Engineer: The target is a TonB C-terminal domain-containing protein from Mucilaginibacter agri, possibly just one domain of it.

Target: MKTILTILFIAIATTTHAQQIYSTGTVQGVNHTYIVKTRDFPSNNPLVSIANTQNKTSGQRMKSNRLDYVDPVLLGVKINNTALNNIFKEEIEPSVLQRLAANPQNYVGLIINFKQDGSVLDVTFSTQQTSTITPRIFEKIEDRIKSEITATFNQDKIPGIGAPAYTTFNFITKSYIIYFYKLKQVQ

Starting 63-residue minibinder: MIELKAKVQFQAFLAQDKGNEKADVTEDMVQEFLNTMDDDPVLQKLKKKYTIEEIVEIFKKLQ

Backbone model:
Amino acid sequence: MKTILTILFIAIATTTHAQQIYSTGTVQGVNHTYIVKTRDFPSNNPLVSIANTQNKTSGQRMKSNRLDYVDPVLLGVKINNTALNNIFKEEIEPSVLQRLAANPQNYVGLIINFKQDGSVLDVTFSTQQTSTITPRIFEKIEDRIKSEITATFNQDKIPGIGAPAYTTFNFITKSYIIYFYKLKQVQ
Amino acid sequence: MIELKAKVQFQAFLAQDKGNEKADVTEDMVQEFLNTMDDDPVLQKLKKKYTIEEIVEIFKKLQ
């Protein structure tokens, strides 16, 4: 009786770990800890945010040294989008990726905060609370983004402001959404 | 429906922790979303169809 009960508790713990990864609190990667915050929207499939505890930009928003608000969209932030998509395709197991792609509502929201030299400073993720992507996989994705993704900026597109070289930012934010059904390798 | 598609993208953006205890639909948040996702075709179409104030109202109604 005790042996049967112990086996049942172990089985329940392992299955709940696979299905209830993300709730408010922390989750562990191999090398990093991630802060998880649960949102109350959308009501039918609430979202979570997932952020490395070592992120330097937590709780901050992009700001410039100019008091006369500069629209950062005019910096023309560009990355190799194919490289970003490939990181997701390569780090997520093929069977998981195929299952994610079967529902066109499955996605990962991504914010990348860049230094002005174009290197990645911080990454944050958002996804459905029911996501089956593990913290270790998000960690691998983050590590590859930091090592493989570089931004360029097109300062010729800043209207109403002098040479963009006079404008500095604490960091430069670009937002992305990765829909799994759009990743070519899984379609 | 570009409005519904844009709402999903905005919610993914709004969910991320940007220093807000509660993620609210404000003109400031919508403007930041549109600025940081400026090359997205859905959002380009949305901006051609609506003013910022209208987009804020659309996102409030869909939340």
């Amino acid at each position: 009786m005790k042996t049967i009960l112990t086996i049942l508790f172990i089985a329940i713990a392992t299955t709940t770990h696979a299905q209830q990864i993300y709730s408010t609190g922390t989750v562990q990667g191999v090398n990093h800890t991630y802060i998880v915050k649960t949102r109350d929207f959308p009501s039918n499939n609430p979202l979570v945010s997932i952020a490395n505890t070592q992120n330097k930009t937590s709780g901050q928003r992009m700001k410039s040294n100019r008091l006369d608000y500069v629209d950062p969209v005019l910096l023309g932030v560009k990355i190799n989008n194919t490289a970003l998509n490939n990181i997701f395709k390569e780090e997520i197991e093929p069977s998981v990726l195929q299952r994610l792609a079967a529902n066109p509502q499955n996605y990962v929201g991504l914010i990348i905060n860049f230094k002005q030299d174009g290197s990645v400073l911080d990454v944050t993720f958002s996804t459905q609370q029911t996501s089956t992507i593990t913290p270790r996989i998000f960690e691998k994705i983050e590590d590859r983004i930091k090592s493989e993704i570089t931004a360029t900026f097109n300062q010729d597109k800043i209207p109403g402001i002098g040479a963009p070289a006079y404008t500095t930012f604490n960091f430069i934010t670009k937002s992305y959404i990765i829909y799994f059904y759009k990743l070519k390798q899984v379609q | 429906m570009i409005e519904l598609k844009a709402k999903v993208q905005f919610q993914a953006f709004l969910a991320q922790d940007k220093g807000n205890e509660k993620a609210d639909v404000t003109e400031d948040m919508v403007q930041e979303f549109l600025n940081t996702m400026d090359d997205d075709p859905v959002l380009q179409k949305l901006k051609k169809k609506y003013t910022i104030e209208e987009i804020v109202e659309i996102f409030k109604k869909l939340q």

Where does the binder sit?

Analyst: Across the target's strands and neighboring loops. Its first helix meets target F41, Y107 and I111, while its second reaches K174 and S175. All structures and outcomes here are computed predictions, with no binding measured.

Engineer: Take the binder mutations K18G/T36Y. K18 grazes target residues 59 to 61 and I111; T36 rests against T173 and K174 and hydrogen-bonds to S175. Which binds more strongly, variant or starting design?

Analyst: The starting design, by a wide predicted margin. Y36 keeps the backbone bond to target S175 and reaches P72, but loses the side-chain bond. G18's backbone bonds to target K37, while binder D17 switches from K37 to R61. Losing threonine's hydroxyl may hurt, though neither mutation is isolated.

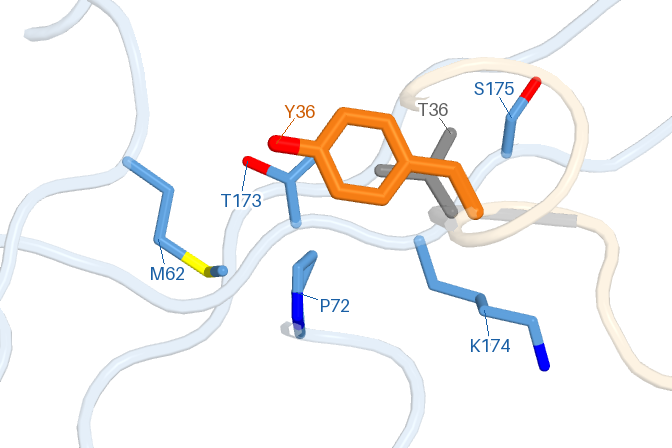
T36Y near target P72, T173 and S175, with the old side chain gray, the new orange and target residues blue. Here and below, any dashes link polar atoms that lie close in one sampled model; the text follows the consensus of the predictions, so the two can differ.

Engineer: Binder D38 forms a salt bridge with target K174; K45 has no lasting contact. Would D38S/K45E disrupt binding?

Analyst: Yes, predicted binding is badly disrupted. No reliable placement emerges. Removing the acid beside K174 is a plausible cause, but K45E may contribute.

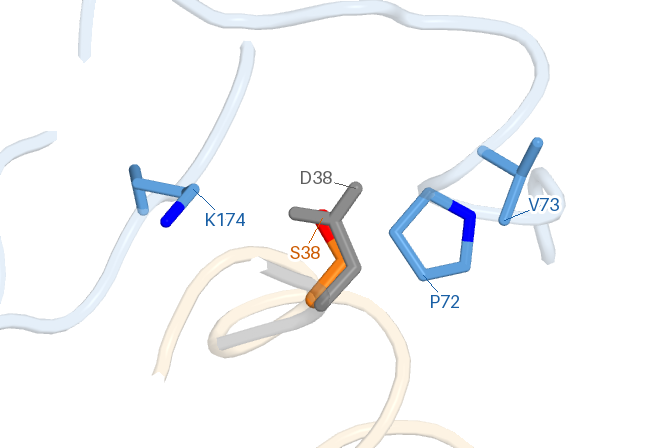
D38S beside target P72, V73 and K174.

Engineer: Binder Q16 bonds to target I111's backbone and contacts residues 124 to 126; M29 brushes R61. What would you expect from Q16G/M29I?

Analyst: Probably stronger binding, and this becomes the incumbent. G16 only skims the target, and I29 makes no stable contact. No added contact explains the gain; perhaps removing glutamine relieves crowding against the strands.

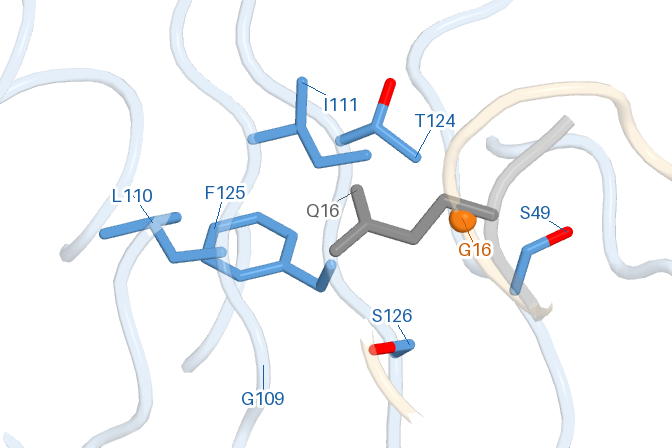
Q16G facing target S49, I111, T124 and S126.

Engineer: Binder Q9 touches target I177; A15 sits against F41 and L47, its backbone bonded to R39. Would Q9T/A15V be a step backward?

Analyst: Yes, modelled binding worsens greatly. T9 still touches I177, while V15 gains target T38, V48 and S49 but leaves F41, as do binder L14 and A23. The branched valine may push the helix off that ring.

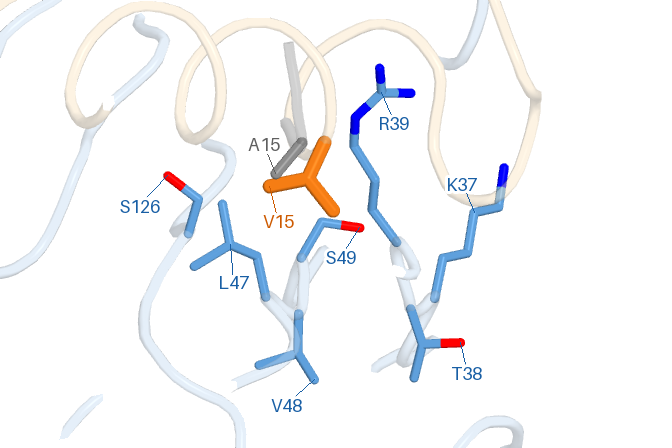
A15V among target R39, L47, V48 and S49.

Engineer: How does Q9F/Q63L fare against the incumbent? Binder Q9 lies against target I177, and Q63 has no regular partner.

Analyst: It fares better in the prediction, and both mutations carry forward. F9 spans target I177 and Y179, and L63 reaches F41. Binder D17 gains a salt bridge to R61, and K18 a hydrogen bond to S49. Covering more hydrophobic surface probably helps, though the credit cannot be divided.

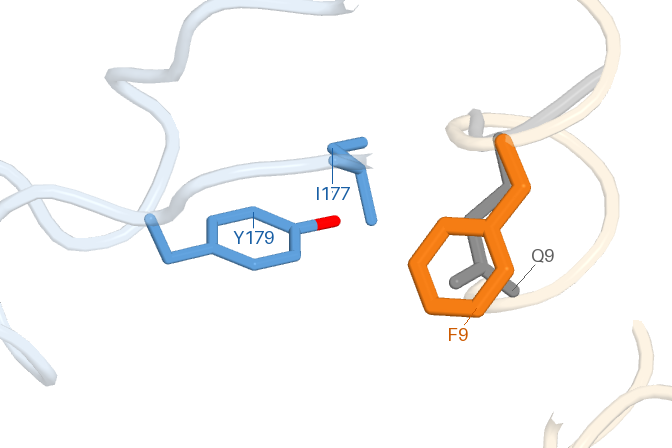
Q9F beside target I177 and Y179.

Engineer: Binder Q11 contacts target F41 and P42, and A23 also meets F41. Rank Q11L/A23V against the incumbent.

Analyst: The incumbent is predicted to bind far more strongly. The variant has no dependable placement. Both mutations add hydrophobicity, so shape may matter more than greasiness around F41.

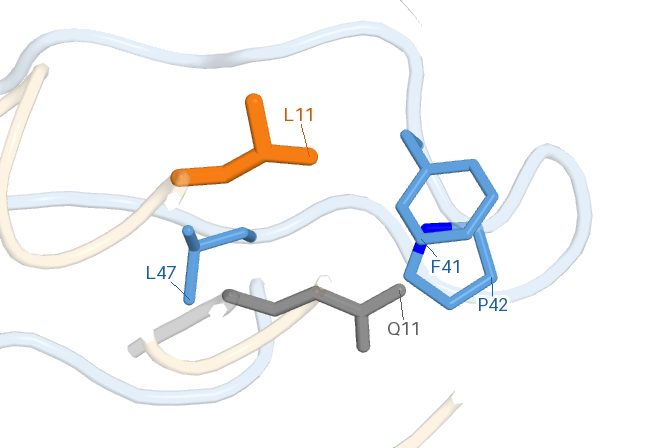
Q11L near target F41, P42 and L47.

Engineer: Binder A12 touches target Y107 and bonds through its backbone to S126; E32 pairs with R61. Would A12D/E32I disrupt binding?

Analyst: Yes, severely, in the model. The complex becomes uncertain. Aspartate may bury a charge against the strands, and isoleucine cannot keep the salt bridge.

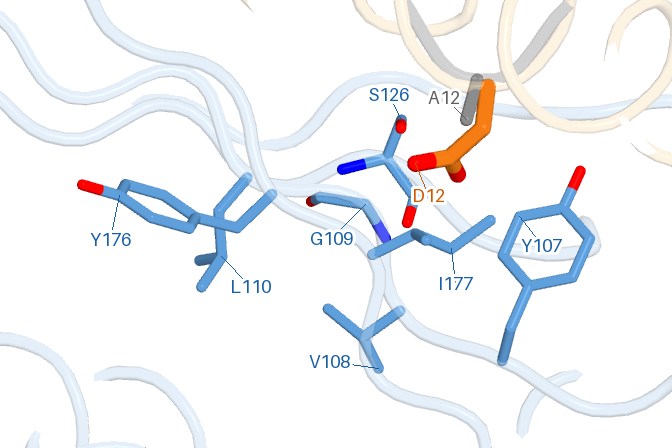
A12D overlaid on the earlier design's pose, near target Y107, G109 and S126.

Engineer: What should A15N/E32R do? Binder A15 nestles against target F41 and L47, and E32 pairs with R61.

Analyst: Probably weaken binding greatly. There are no trustworthy contacts to read, but asparagine may crowd alanine's spot, and arginine could repel R61.

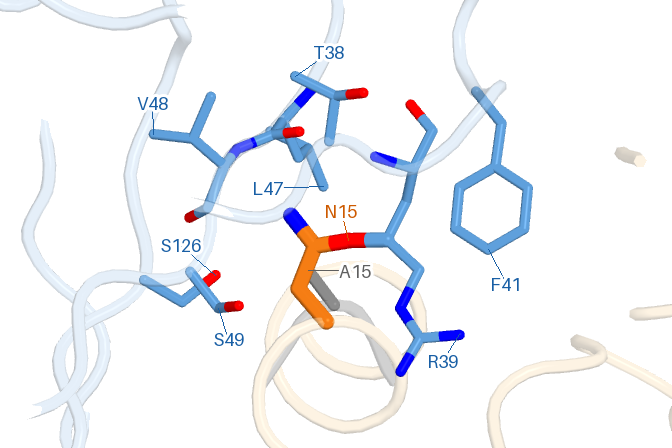
A15N among target R39, F41 and L47.

Engineer: Binder G16 skims target S49, I111, T124 and S126; A23 touches F41. Is G16P/A23V a step backward?

Analyst: Yes, a long one for predicted binding, with no clear docking. Proline may distort the first helix, although A23V also appeared in an earlier losing pair.

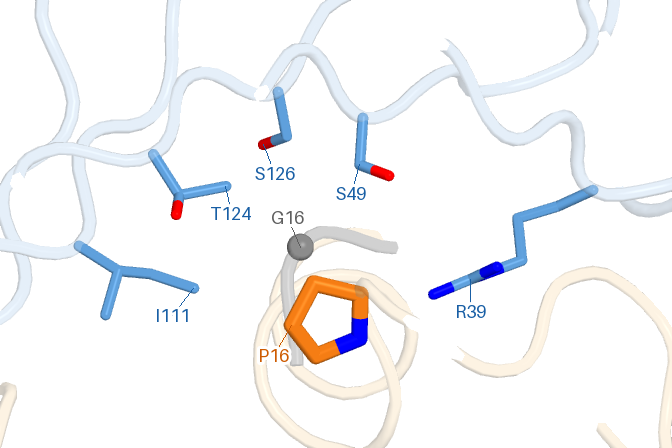
G16P facing target S49, I111, T124 and S126.

Engineer: Binder Q11 leans on target F41 and P42, and E21's backbone bonds to R39. How does Q11S/E21R fare?

Analyst: Far worse in the prediction, which leaves its position unresolved. Serine may be too short to cover F41, and arginine brings positive charge toward target K37 and R39.

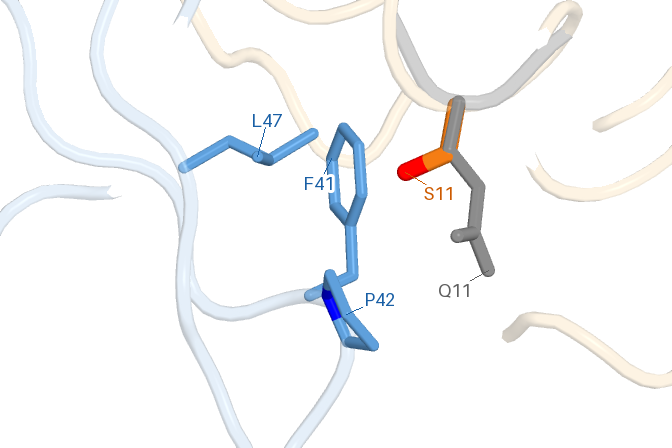
Q11S overlaid on the earlier design's pose, beside target F41, P42 and L47.

Engineer: A15E/E32P replaces the alanine against target F41 and L47 and the glutamate paired with R61. Which is stronger, variant or incumbent?

Analyst: The incumbent, by a large computed margin. The variant finds no convincing fit. Proline could disturb the second helix, and the losses with valine, asparagine and glutamate suggest little room at binder position 15, though each had a companion mutation.

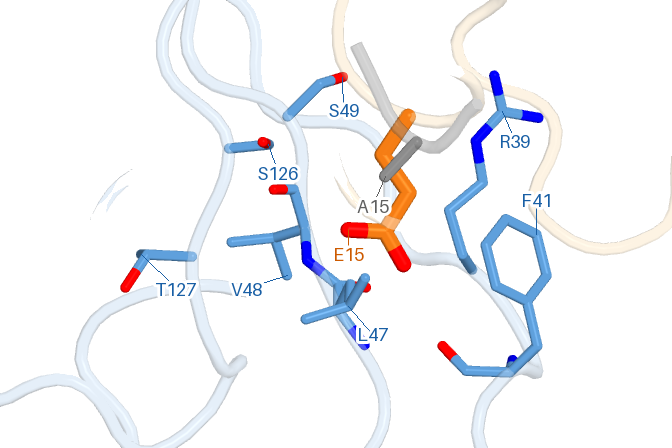
A15E overlaid on the earlier design's pose, near target R39, F41 and L47.

Engineer: Binder E21 has its backbone bond to target R39, and binder D39 pairs with K174. Would E21Y/D39T disrupt binding?

Analyst: Yes, the expected loss is large. No arrangement is well supported. Both mutations remove acids near basic target residues, which may weaken the attraction.

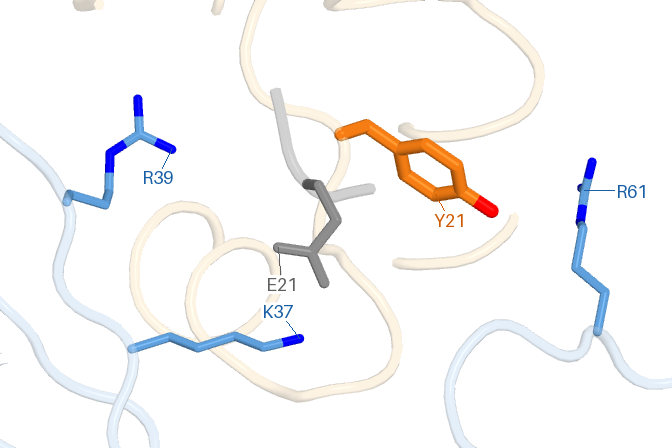
E21Y near target K37, R39 and R61.

Engineer: Binder A12 meets target Y107 and S126, while D17 forms a salt bridge with R61. What do you expect of A12G/D17L?

Analyst: Probably much weaker binding. Its placement is doubtful. Glycine may loosen the helix and remove a snug methyl group, while leucine gives up the charge pairing.

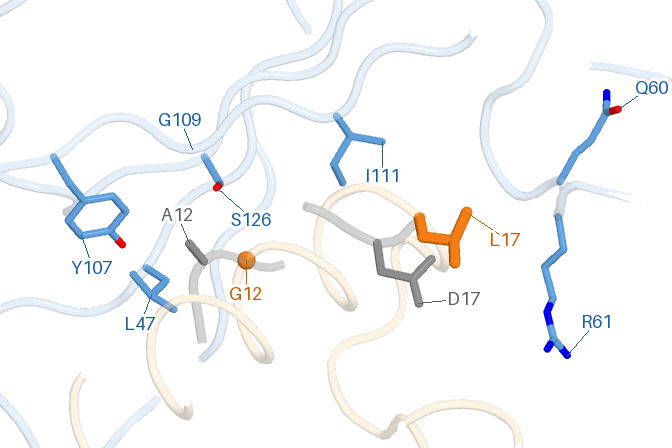
A12G/D17L with target R61, Y107, I111 and S126.

Engineer: Would Q11V/E21R set the binder back? Again, Q11 covers target F41 and P42, and E21 bonds to R39.

Analyst: Yes, predicted binding worsens sharply. V11 touches F41 and L47 but leaves P42, and R21 merely brushes target D40 and F41. Binder D17 loses R61, and K18 trades S49 and S58 for Q60's backbone. That suggests a displaced binder loop, though either mutation could be responsible.

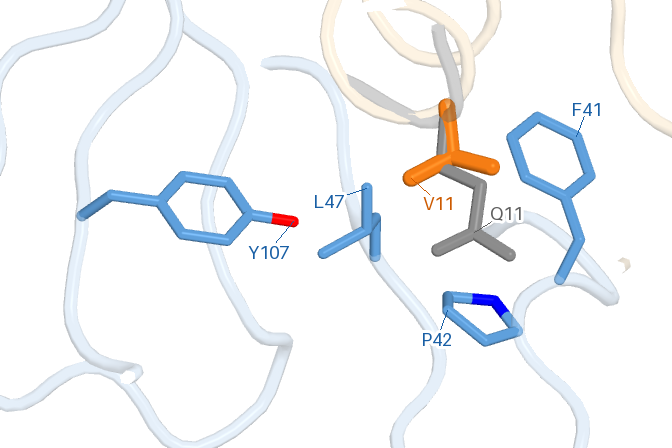
Q11V among target F41, P42, L47 and Y107.

Engineer: Neither D24 nor L43 of the binder consistently touches the target. How does D24E/L43I fare?

Analyst: It is predicted to fare better and becomes the incumbent. Neither new residue holds a target contact, so the contacts do not explain the gain.

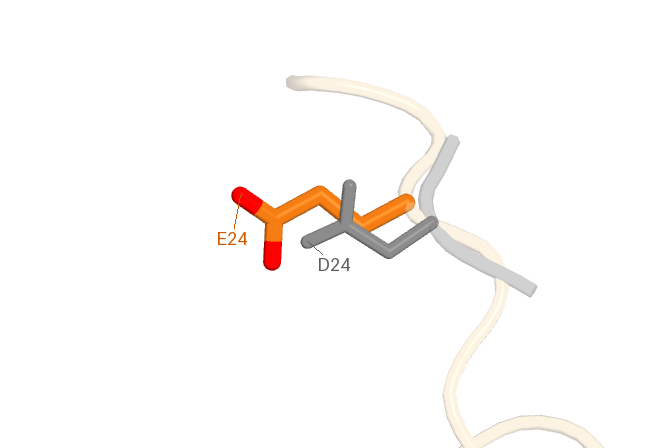
D24E, with no target residue close enough to draw.

Engineer: Binder K18 hydrogen-bonds to target S49; E21 now pairs with K37 besides bonding to R39. Rank K18Q/E21Y against the incumbent.

Analyst: They look equivalent in the model, so the incumbent stays. Q18 bonds to target K37 and S49, while Y21 keeps the backbone bond but loses the salt bridge. Tolerance of tyrosine here points toward D39T in the earlier loss, unless Q18 compensates.

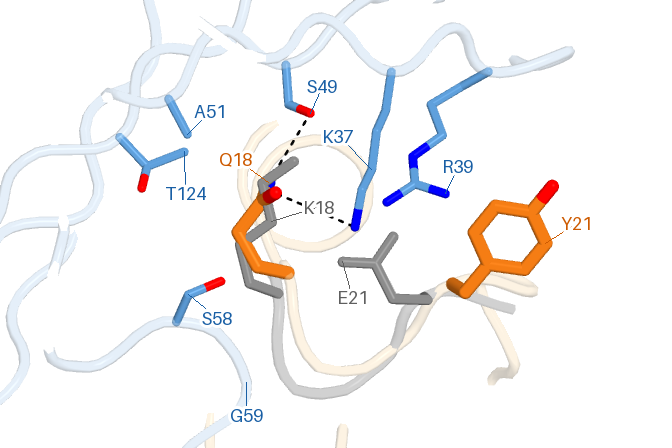
K18Q/E21Y near target K37, R39 and S49.

Engineer: Which design is best overall?

Analyst: The one carrying Q9F/Q16G/D24E/M29I/L43I/Q63L, predicted to be far better than the start, with a confidently modelled interface.

Its sequence: MIELKAKVFFQAFLAGDKGNEKAEVTEDIVQEFLNTMDDDPVIQKLKKKYTIEEIVEIFKKLL

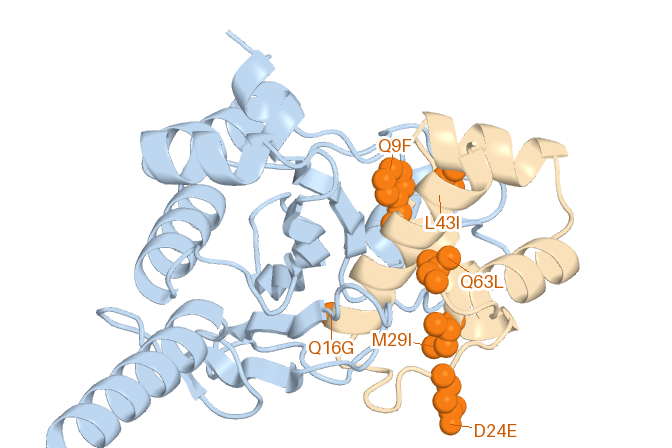
The final complex, with the target pale blue, the binder pale orange and changed side chains as orange spheres.

Engineer: What does this target want from a binder?

Analyst: The predictions favor a close-fitting first helix: an aromatic at binder position 9 against target I177 and Y179, alanines at 12 and 15, and glycine at 16. Binder Q11, L14 and A23 surround target F41, whereas L63's contact does not persist.

They also favor binder T36 bonded to target S175, acids at 38 and 39 for K174, an acid at 17 for R61, and a hydrogen-bonding side chain at 18 for S49. They disfavor bulk or charge at binder positions 12 and 15, valine at 23, arginine at 21 and prolines within the helices. Because the mutations came in pairs, each single-position preference remains an inference.